Engineer: What is the target?

Analyst: Bacterial D-alanine–D-alanine ligase, an enzyme that makes a building block of the cell wall.

Engineer: And the site?

Analyst: A surface of helices, loops and a little strand, where hydrophobic side chains lie beside acidic ones and exposed backbone. All structures and binding effects here are computed, with none measured at the bench.

Engineer: The target sequence is MEDINKIAVICGGSSPEREVSINSGNGVKDALLQLGFKSDLIDYSDIQDFNDLYDYELVFIALHGFEGENGELQARLDKMNIIFTGSKSSACSNTWNKNLCKTILNENSINTPNSILLNNLKNCSNNPFDCFEKKFGYKPNLFMKPCEDGSSIDIFKISNDEDYKKAKLNCLNLEREFIFEESIEGREFTVTIIGNKCYPVIEIKTQNDFYDYDAKYISDDTILDQAKLSDNELNIINDIALRAFHALKCSGWARVDIIQDKNGNFNVIEINTVPGMTSHSCVPKSASFMGLSYQDVIKEILINV

The starting design, a 69-residue minibinder, is MSKFFKFFLKNDGGDDIKKLIKEFGEELKKLIKMIKESKDEKIQKHLRRRFRFSLFKFFLKLIYIFKKR

Backbone model:
């Protein structure tokens, strides 16, 4: 073991999540070194020749944003026969597109909030509230979300036509697919899965009625606690998280975002295939509630490659 | 197989160990085939490094099975 395994940690890139990705990558590299691996931190933006990755035994993907989560990096590494952490290309692409993700969840009878799809809002005369009502028979508050965007920049909560008009004026790019998802009021959770094991459920508590449109930091009033759920509720939330993970064909690890509605039902919002790994991130926080260190989490991710 | 592994094959974890050995054997057969079919020395060297990682995973999974008892 003096001839130590060498692991590439890919992070950074060009997306709005660049800085969080670099912080995750540094944390992962430090943990790998403490576990006895050699490790290089590689900024995705600096990669000129992917053949240089053959110098490593595997790639740890800590690349947040489209470059690390849409499945294209994973497809390239698979074609090169380079093993890597986390989900394969198809699972990444299916979770990256919010409409496709929700379609797969629905096909598998996994609760997710009702939504409708509109394309190219610049040239679309359809009203999202009317379309939603036509399909589902009611008019809730909606989240206007781009289908393929990891940041919150173009996410808007809208309650009426005037809110929709304002959201379109403030949206940076209207010429893409958007889902309009029912806004559910309730308790927010995230479930970390490594391998086929659910880690302690995190409850997310915030004073802000609007979801943060800057996904780069958590506000000072956001609290991440171990969820206080009954044993029955824990069984149900862990079951829906695992079913979502498998339905999307995720592997290795992921984080499943879930909201409990006013009737007590759990609904899957999103699956993150390359979850944050900063010191403040939900994954290491969840593991800490069962006495596991950051390095223990990295070890568990590696064993599941 | 060491005396340590023979002891644990006789215990309740025997089926889990048999599955792990099968998975490991299949992974090694795949790696050997890829090495034989590759003409690029850099790729062959990389694939041989993957053997070390496969061994690492195998022994960690064995430790997990033994801790589960």

How do they meet?

Analyst: Mostly through the binder's third helix, which runs from the target's Asp52 and Tyr54, across Ile83 and Leu302, to Ile303.

Engineer: The first step changes the binder's Phe56 to Trp. I claim the variant and the starting design bind about equally. True or false?

Analyst: False; predicted binding is far better. Phe56 touches only the target's Phe37, whereas Trp also reaches Lys299 and Leu302. The larger ring probably covers more of this hydrophobic patch. This variant becomes the incumbent, the best design so far.

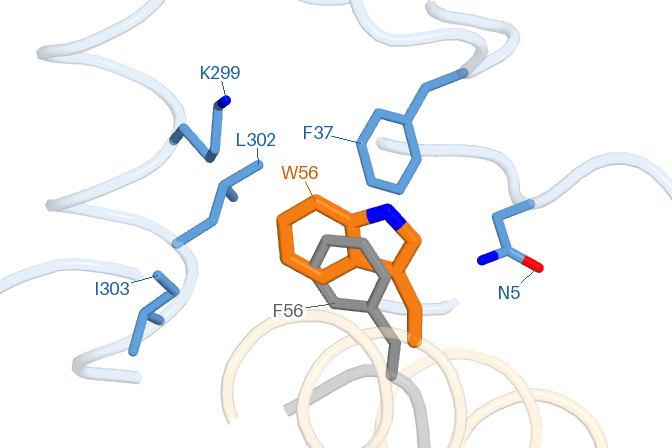
Phe56 to Trp near the target's Phe37, Lys299 and Leu302, with the old side chain gray, the new one orange and target residues blue. The close-ups each come from a single predicted structure, whose polar contacts are dashed; the text counts only contacts that most of the models share.

Engineer: In which direction do Arg52 to Met and Tyr64 to Phe together push binding?

Analyst: Steeply downward, in the prediction. Arg52 gives up a salt bridge to the target's Glu57 and a hydrogen bond to Asp3's backbone. Phe64 lacks the hydroxyl that bonded to Glu300, and neither new residue holds a steady contact. Either loss could matter, and the incumbent stays.

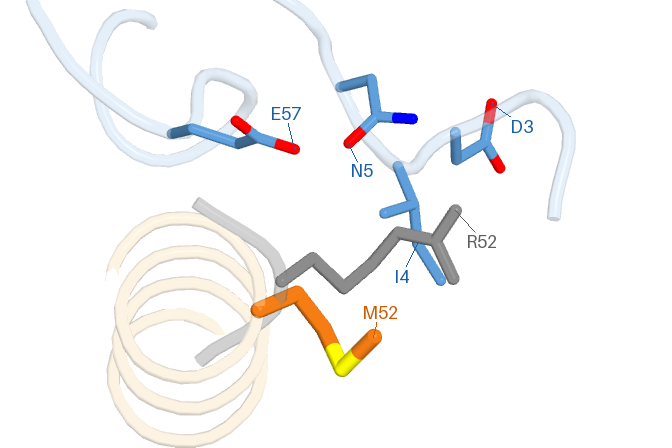
Arg52 to Met beside the target's Asp3, Ile4, Asn5 and Glu57.

Engineer: True or false: against the incumbent, Ser54 to Ala in the binder changes binding very little.

Analyst: True, as modelled. Although it sits on the third helix, neither residue makes lasting contact with the target. The substitution is not kept.

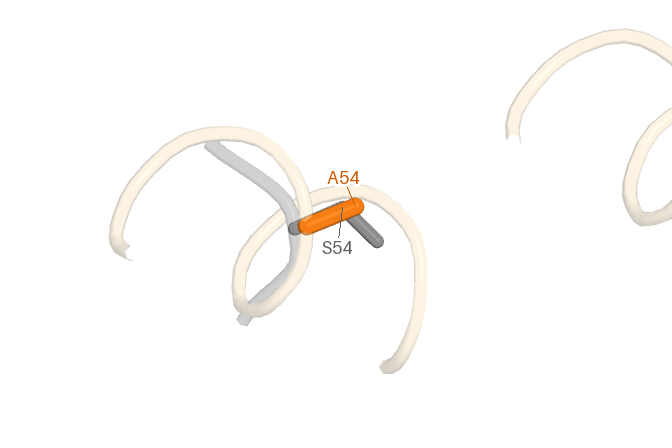
Ser54 to Ala, with no target residue near enough to draw.

Engineer: Take Ile43 to Phe with Leu60 to Met. I claim this variant and the incumbent bind about equally.

Analyst: False; the variant is predicted to bind better. Phe43 keeps the target's Tyr54 and adds Asn81, while Met60 lies against Lys299 and Ile303, as Leu did. The binder's Trp56 gains Ile303, though its Tyr64 lets go of Glu300. A broader ring and a flexible chain may fit more snugly, but I cannot divide the credit. Both carry forward.

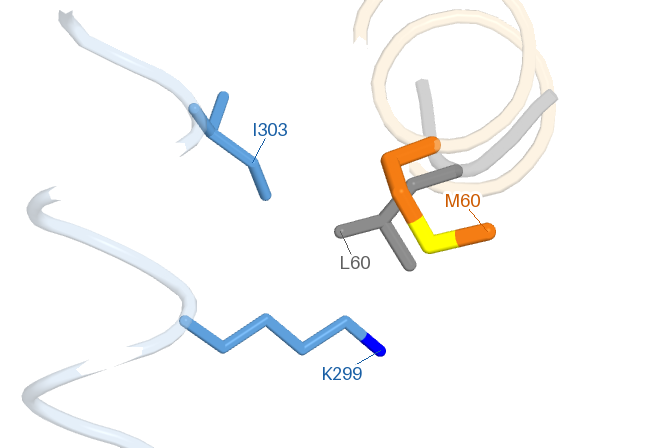
Leu60 to Met beside the target's Lys299 and Ile303.

Engineer: Which way does binding move with Trp56 to Ile and Lys61 to Glu?

Analyst: Far downward, with no reliable predicted placement for the binder, so the incumbent stands. Trp56 spans the target's Phe37, Leu302 and Ile303, and Lys61 rests against Ile303. Ile may be too small, and Glu brings negative charge toward an acidic surface, but those are inferences.

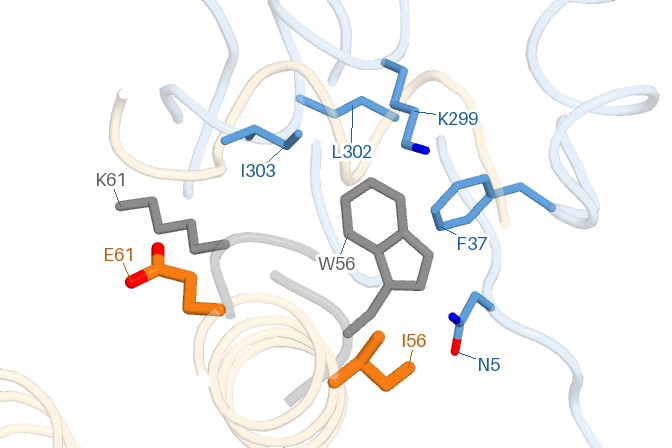
Trp56 to Ile and Lys61 to Glu, laid onto the earlier design's pose, near the target's Phe37, Leu302 and Ile303.

Engineer: True or false: Lys42 to Trp with Phe53 to Leu makes little difference.

Analyst: False; predicted binding deteriorates sharply, and the binder's position becomes uncertain. In the incumbent, Lys42 pairs with the target's Asp52 and bonds to Asn51's backbone, while Phe53 nestles among Phe37, Leu58, Ile83, Leu302 and Val305. Losing the charge, shrinking the hydrophobic anchor, or both could be responsible. Neither substitution is kept.

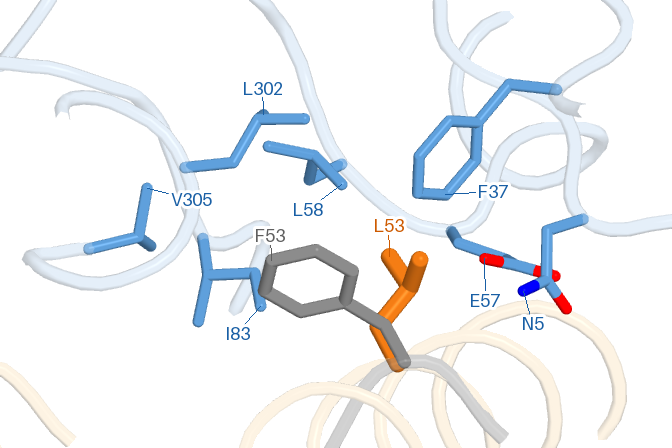
Phe53 to Leu, laid onto the earlier design's pose, among the target's Leu58, Ile83, Leu302 and Val305.

Engineer: My claim for Lys3 to Glu is that it binds about as well as the incumbent.

Analyst: True, by the prediction. This first-helix position has no steady target contact with either charge. The binder's Tyr64 regains its hydrogen bond to Glu300, without evident benefit. The incumbent stays.

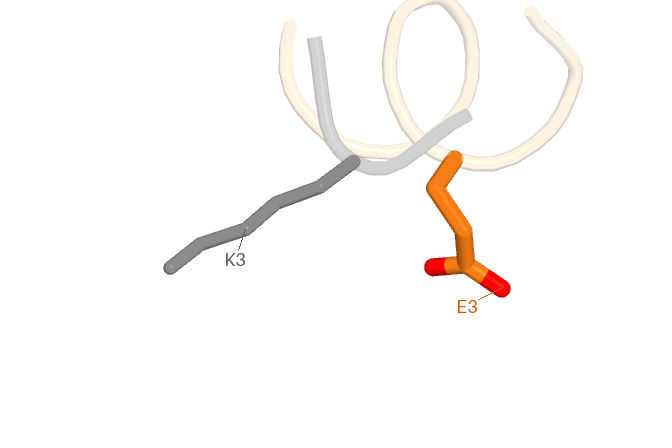
Lys3 to Glu, with no target residue within drawing range.

Engineer: Where does Arg52 to Met push binding on its own?

Analyst: Nowhere; the computed result stays about level, and the incumbent remains. Arg's hydrogen bond to the target's Asp3 backbone gives way to a nonpolar contact with Ile4. That casts suspicion on Tyr64 to Phe, or the combination, for the earlier drop, although the incumbent has changed since.

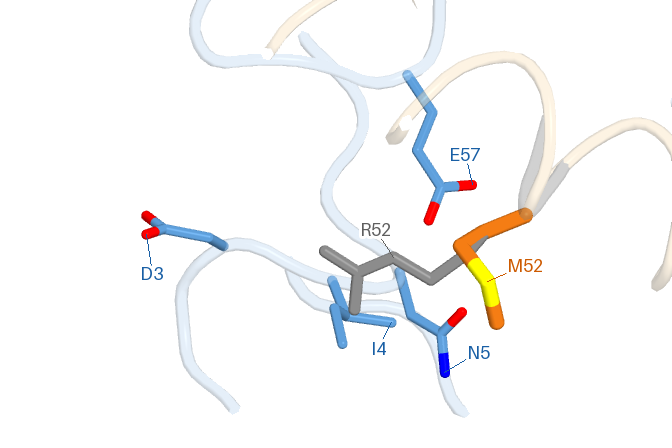
Arg52 to Met near the target's Asp3, Ile4, Asn5 and Glu57.

Engineer: True or false: Arg48 to Tyr with Tyr64 to Arg leaves binding much as it is.

Analyst: False; modelled binding improves. Tyr64 only grazes the target's Glu300, whereas Arg forms a salt bridge with it. Position 48 has no steady contact either way, and the binder's Arg52 releases Asp3. The new charge pair is the likelier cause, though it is not isolated. Both substitutions join the incumbent.

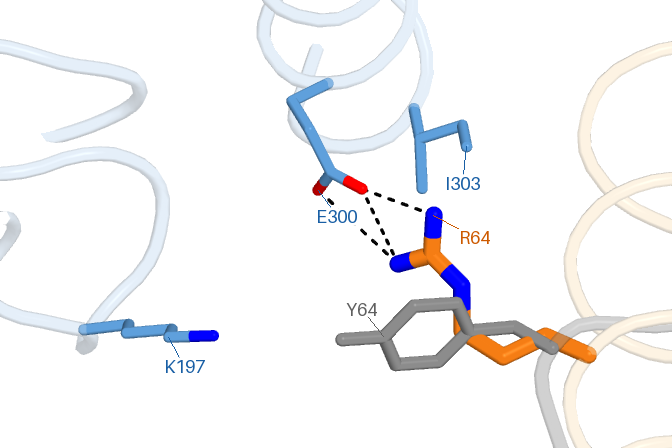
Tyr64 to Arg near the target's Lys197, Glu300 and Ile303.

Engineer: Next, Arg50 to Leu with Arg52 to His. I claim they match the incumbent.

Analyst: False; the variant is expected to bind worse and is set aside. Leu50 still touches the target's Ile83 but cannot make Arg's hydrogen bond to Asn81's backbone. His52 trades the Glu57 salt bridge for hydrogen bonds to Asn5 and Glu57. Since position 52 tolerates Met, I suspect position 50, without proof.

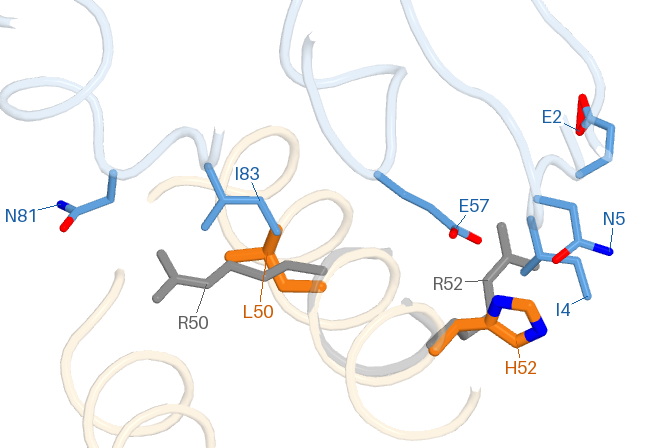
Arg50 to Leu and Arg52 to His near the target's Asn5, Glu57, Asn81 and Ile83.

Engineer: In which direction does Lys45 to Arg take binding?

Analyst: Neither, as predicted binding holds about level. The charge is conserved, and neither side chain steadily engages the target. The binder's Arg52 recovers its bond to Asp3's backbone, but the incumbent stays.

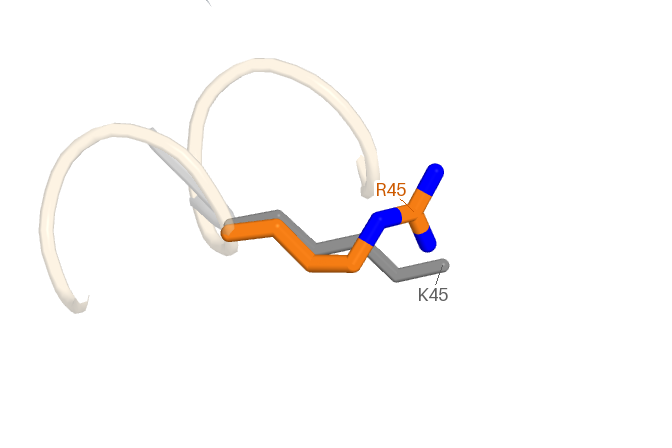
Lys45 to Arg, with no target residue close enough to show.

Engineer: True or false: Arg50 to Phe with Arg64 to Met changes little.

Analyst: False; computed binding falls a long way, so both are dropped. Phe50 keeps the target's Ile83 but loses the Asn81 backbone bond, and Met64 only brushes Glu300 and Ile303. The binder's Lys42 and His46 also lose backbone bonds to Asn51 and Tyr54. Nonpolar side chains seem poor replacements here, though their shares of the drop are unknown.

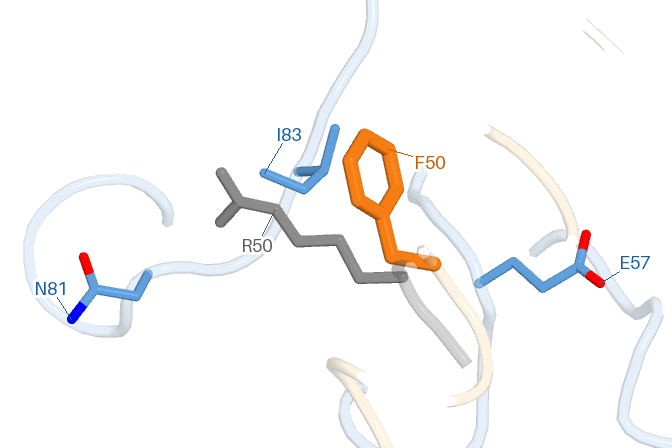
Arg50 to Phe beside the target's Glu57, Asn81 and Ile83.

Engineer: Now Lys45 to Arg with Arg49 to Gly. I claim the variant and the incumbent bind about equally.

Analyst: True, in the prediction. Arg45 again stays clear. Gly49 forfeits hydrogen bonds to the backbone of the target's Tyr54 and Asp55, and merely skims Glu57. The contacts do not explain why that costs so little. The incumbent is unchanged.

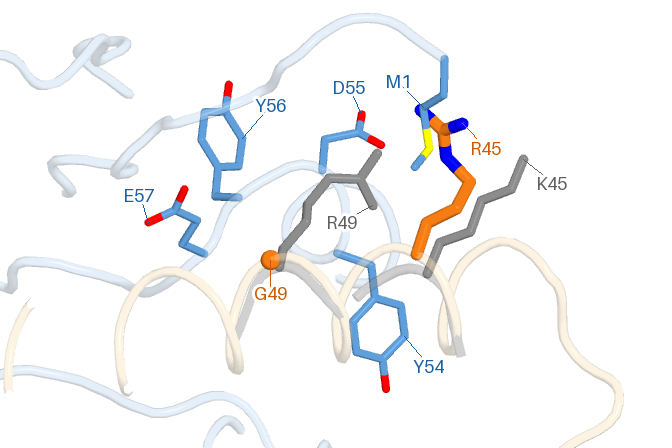
Arg49 to Gly and Lys45 to Arg, with the target's Tyr54, Asp55, Tyr56 and Glu57.

Engineer: Which way do Arg49 to Asn and Lys61 to Met push binding?

Analyst: Downward, as modelled, and neither is kept. Asn49 preserves those backbone bonds and Met61 still meets the target's Ile303, while the binder's Lys42 loses its bond to Asn51. Since position 49 tolerates Gly, the lost charge at 61 is a plausible cause, but it is not tested alone.

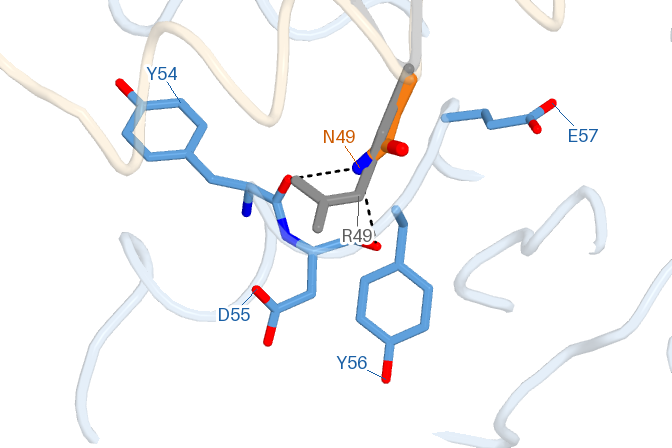
Arg49 to Asn beside the target's Tyr54, Asp55, Tyr56 and Glu57.

Engineer: Which design comes out best overall?

Analyst: The one carrying Phe43, Tyr48, Trp56, Met60 and Arg64. It is predicted to bind far better than the start, with a confidently modelled interface.

Its sequence is MSKFFKFFLKNDGGDDIKKLIKEFGEELKKLIKMIKESKDEKFQKHLYRRFRFSLWKFFMKLIRIFKKR

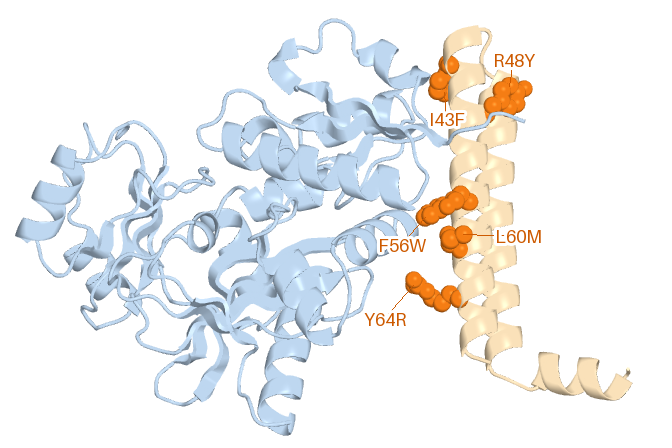
The final complex, with the target pale blue, the binder pale orange and the side chains that differ from the start as orange spheres.

Engineer: So what does this target want from a binder?

Analyst: The predictions favor a helix with a hydrophobic center and positively charged flanks. The clearest preference is Trp at binder position 56, against the target's Phe37, Leu302 and Ile303. Evidence from paired substitutions also supports Phe53 by Leu58 and Ile83, Phe43 by Tyr54, and Met60 by Lys299 and Ile303.

Around that center, they favor Lys42 for the target's Asp52, Arg64 for Glu300, Arg50 for Asn81's backbone, and Lys61 by Ile303. The binder's His46 bonds to the backbone of Tyr54 and Tyr56, but is never varied. Binder positions 3, 45, 49, 52 and 54 each tolerate a substitution. The changes to avoid, all judged in pairs, are shrinking the aromatics at 53 and 56 and removing the positive charge at 42, 50, 61 or 64.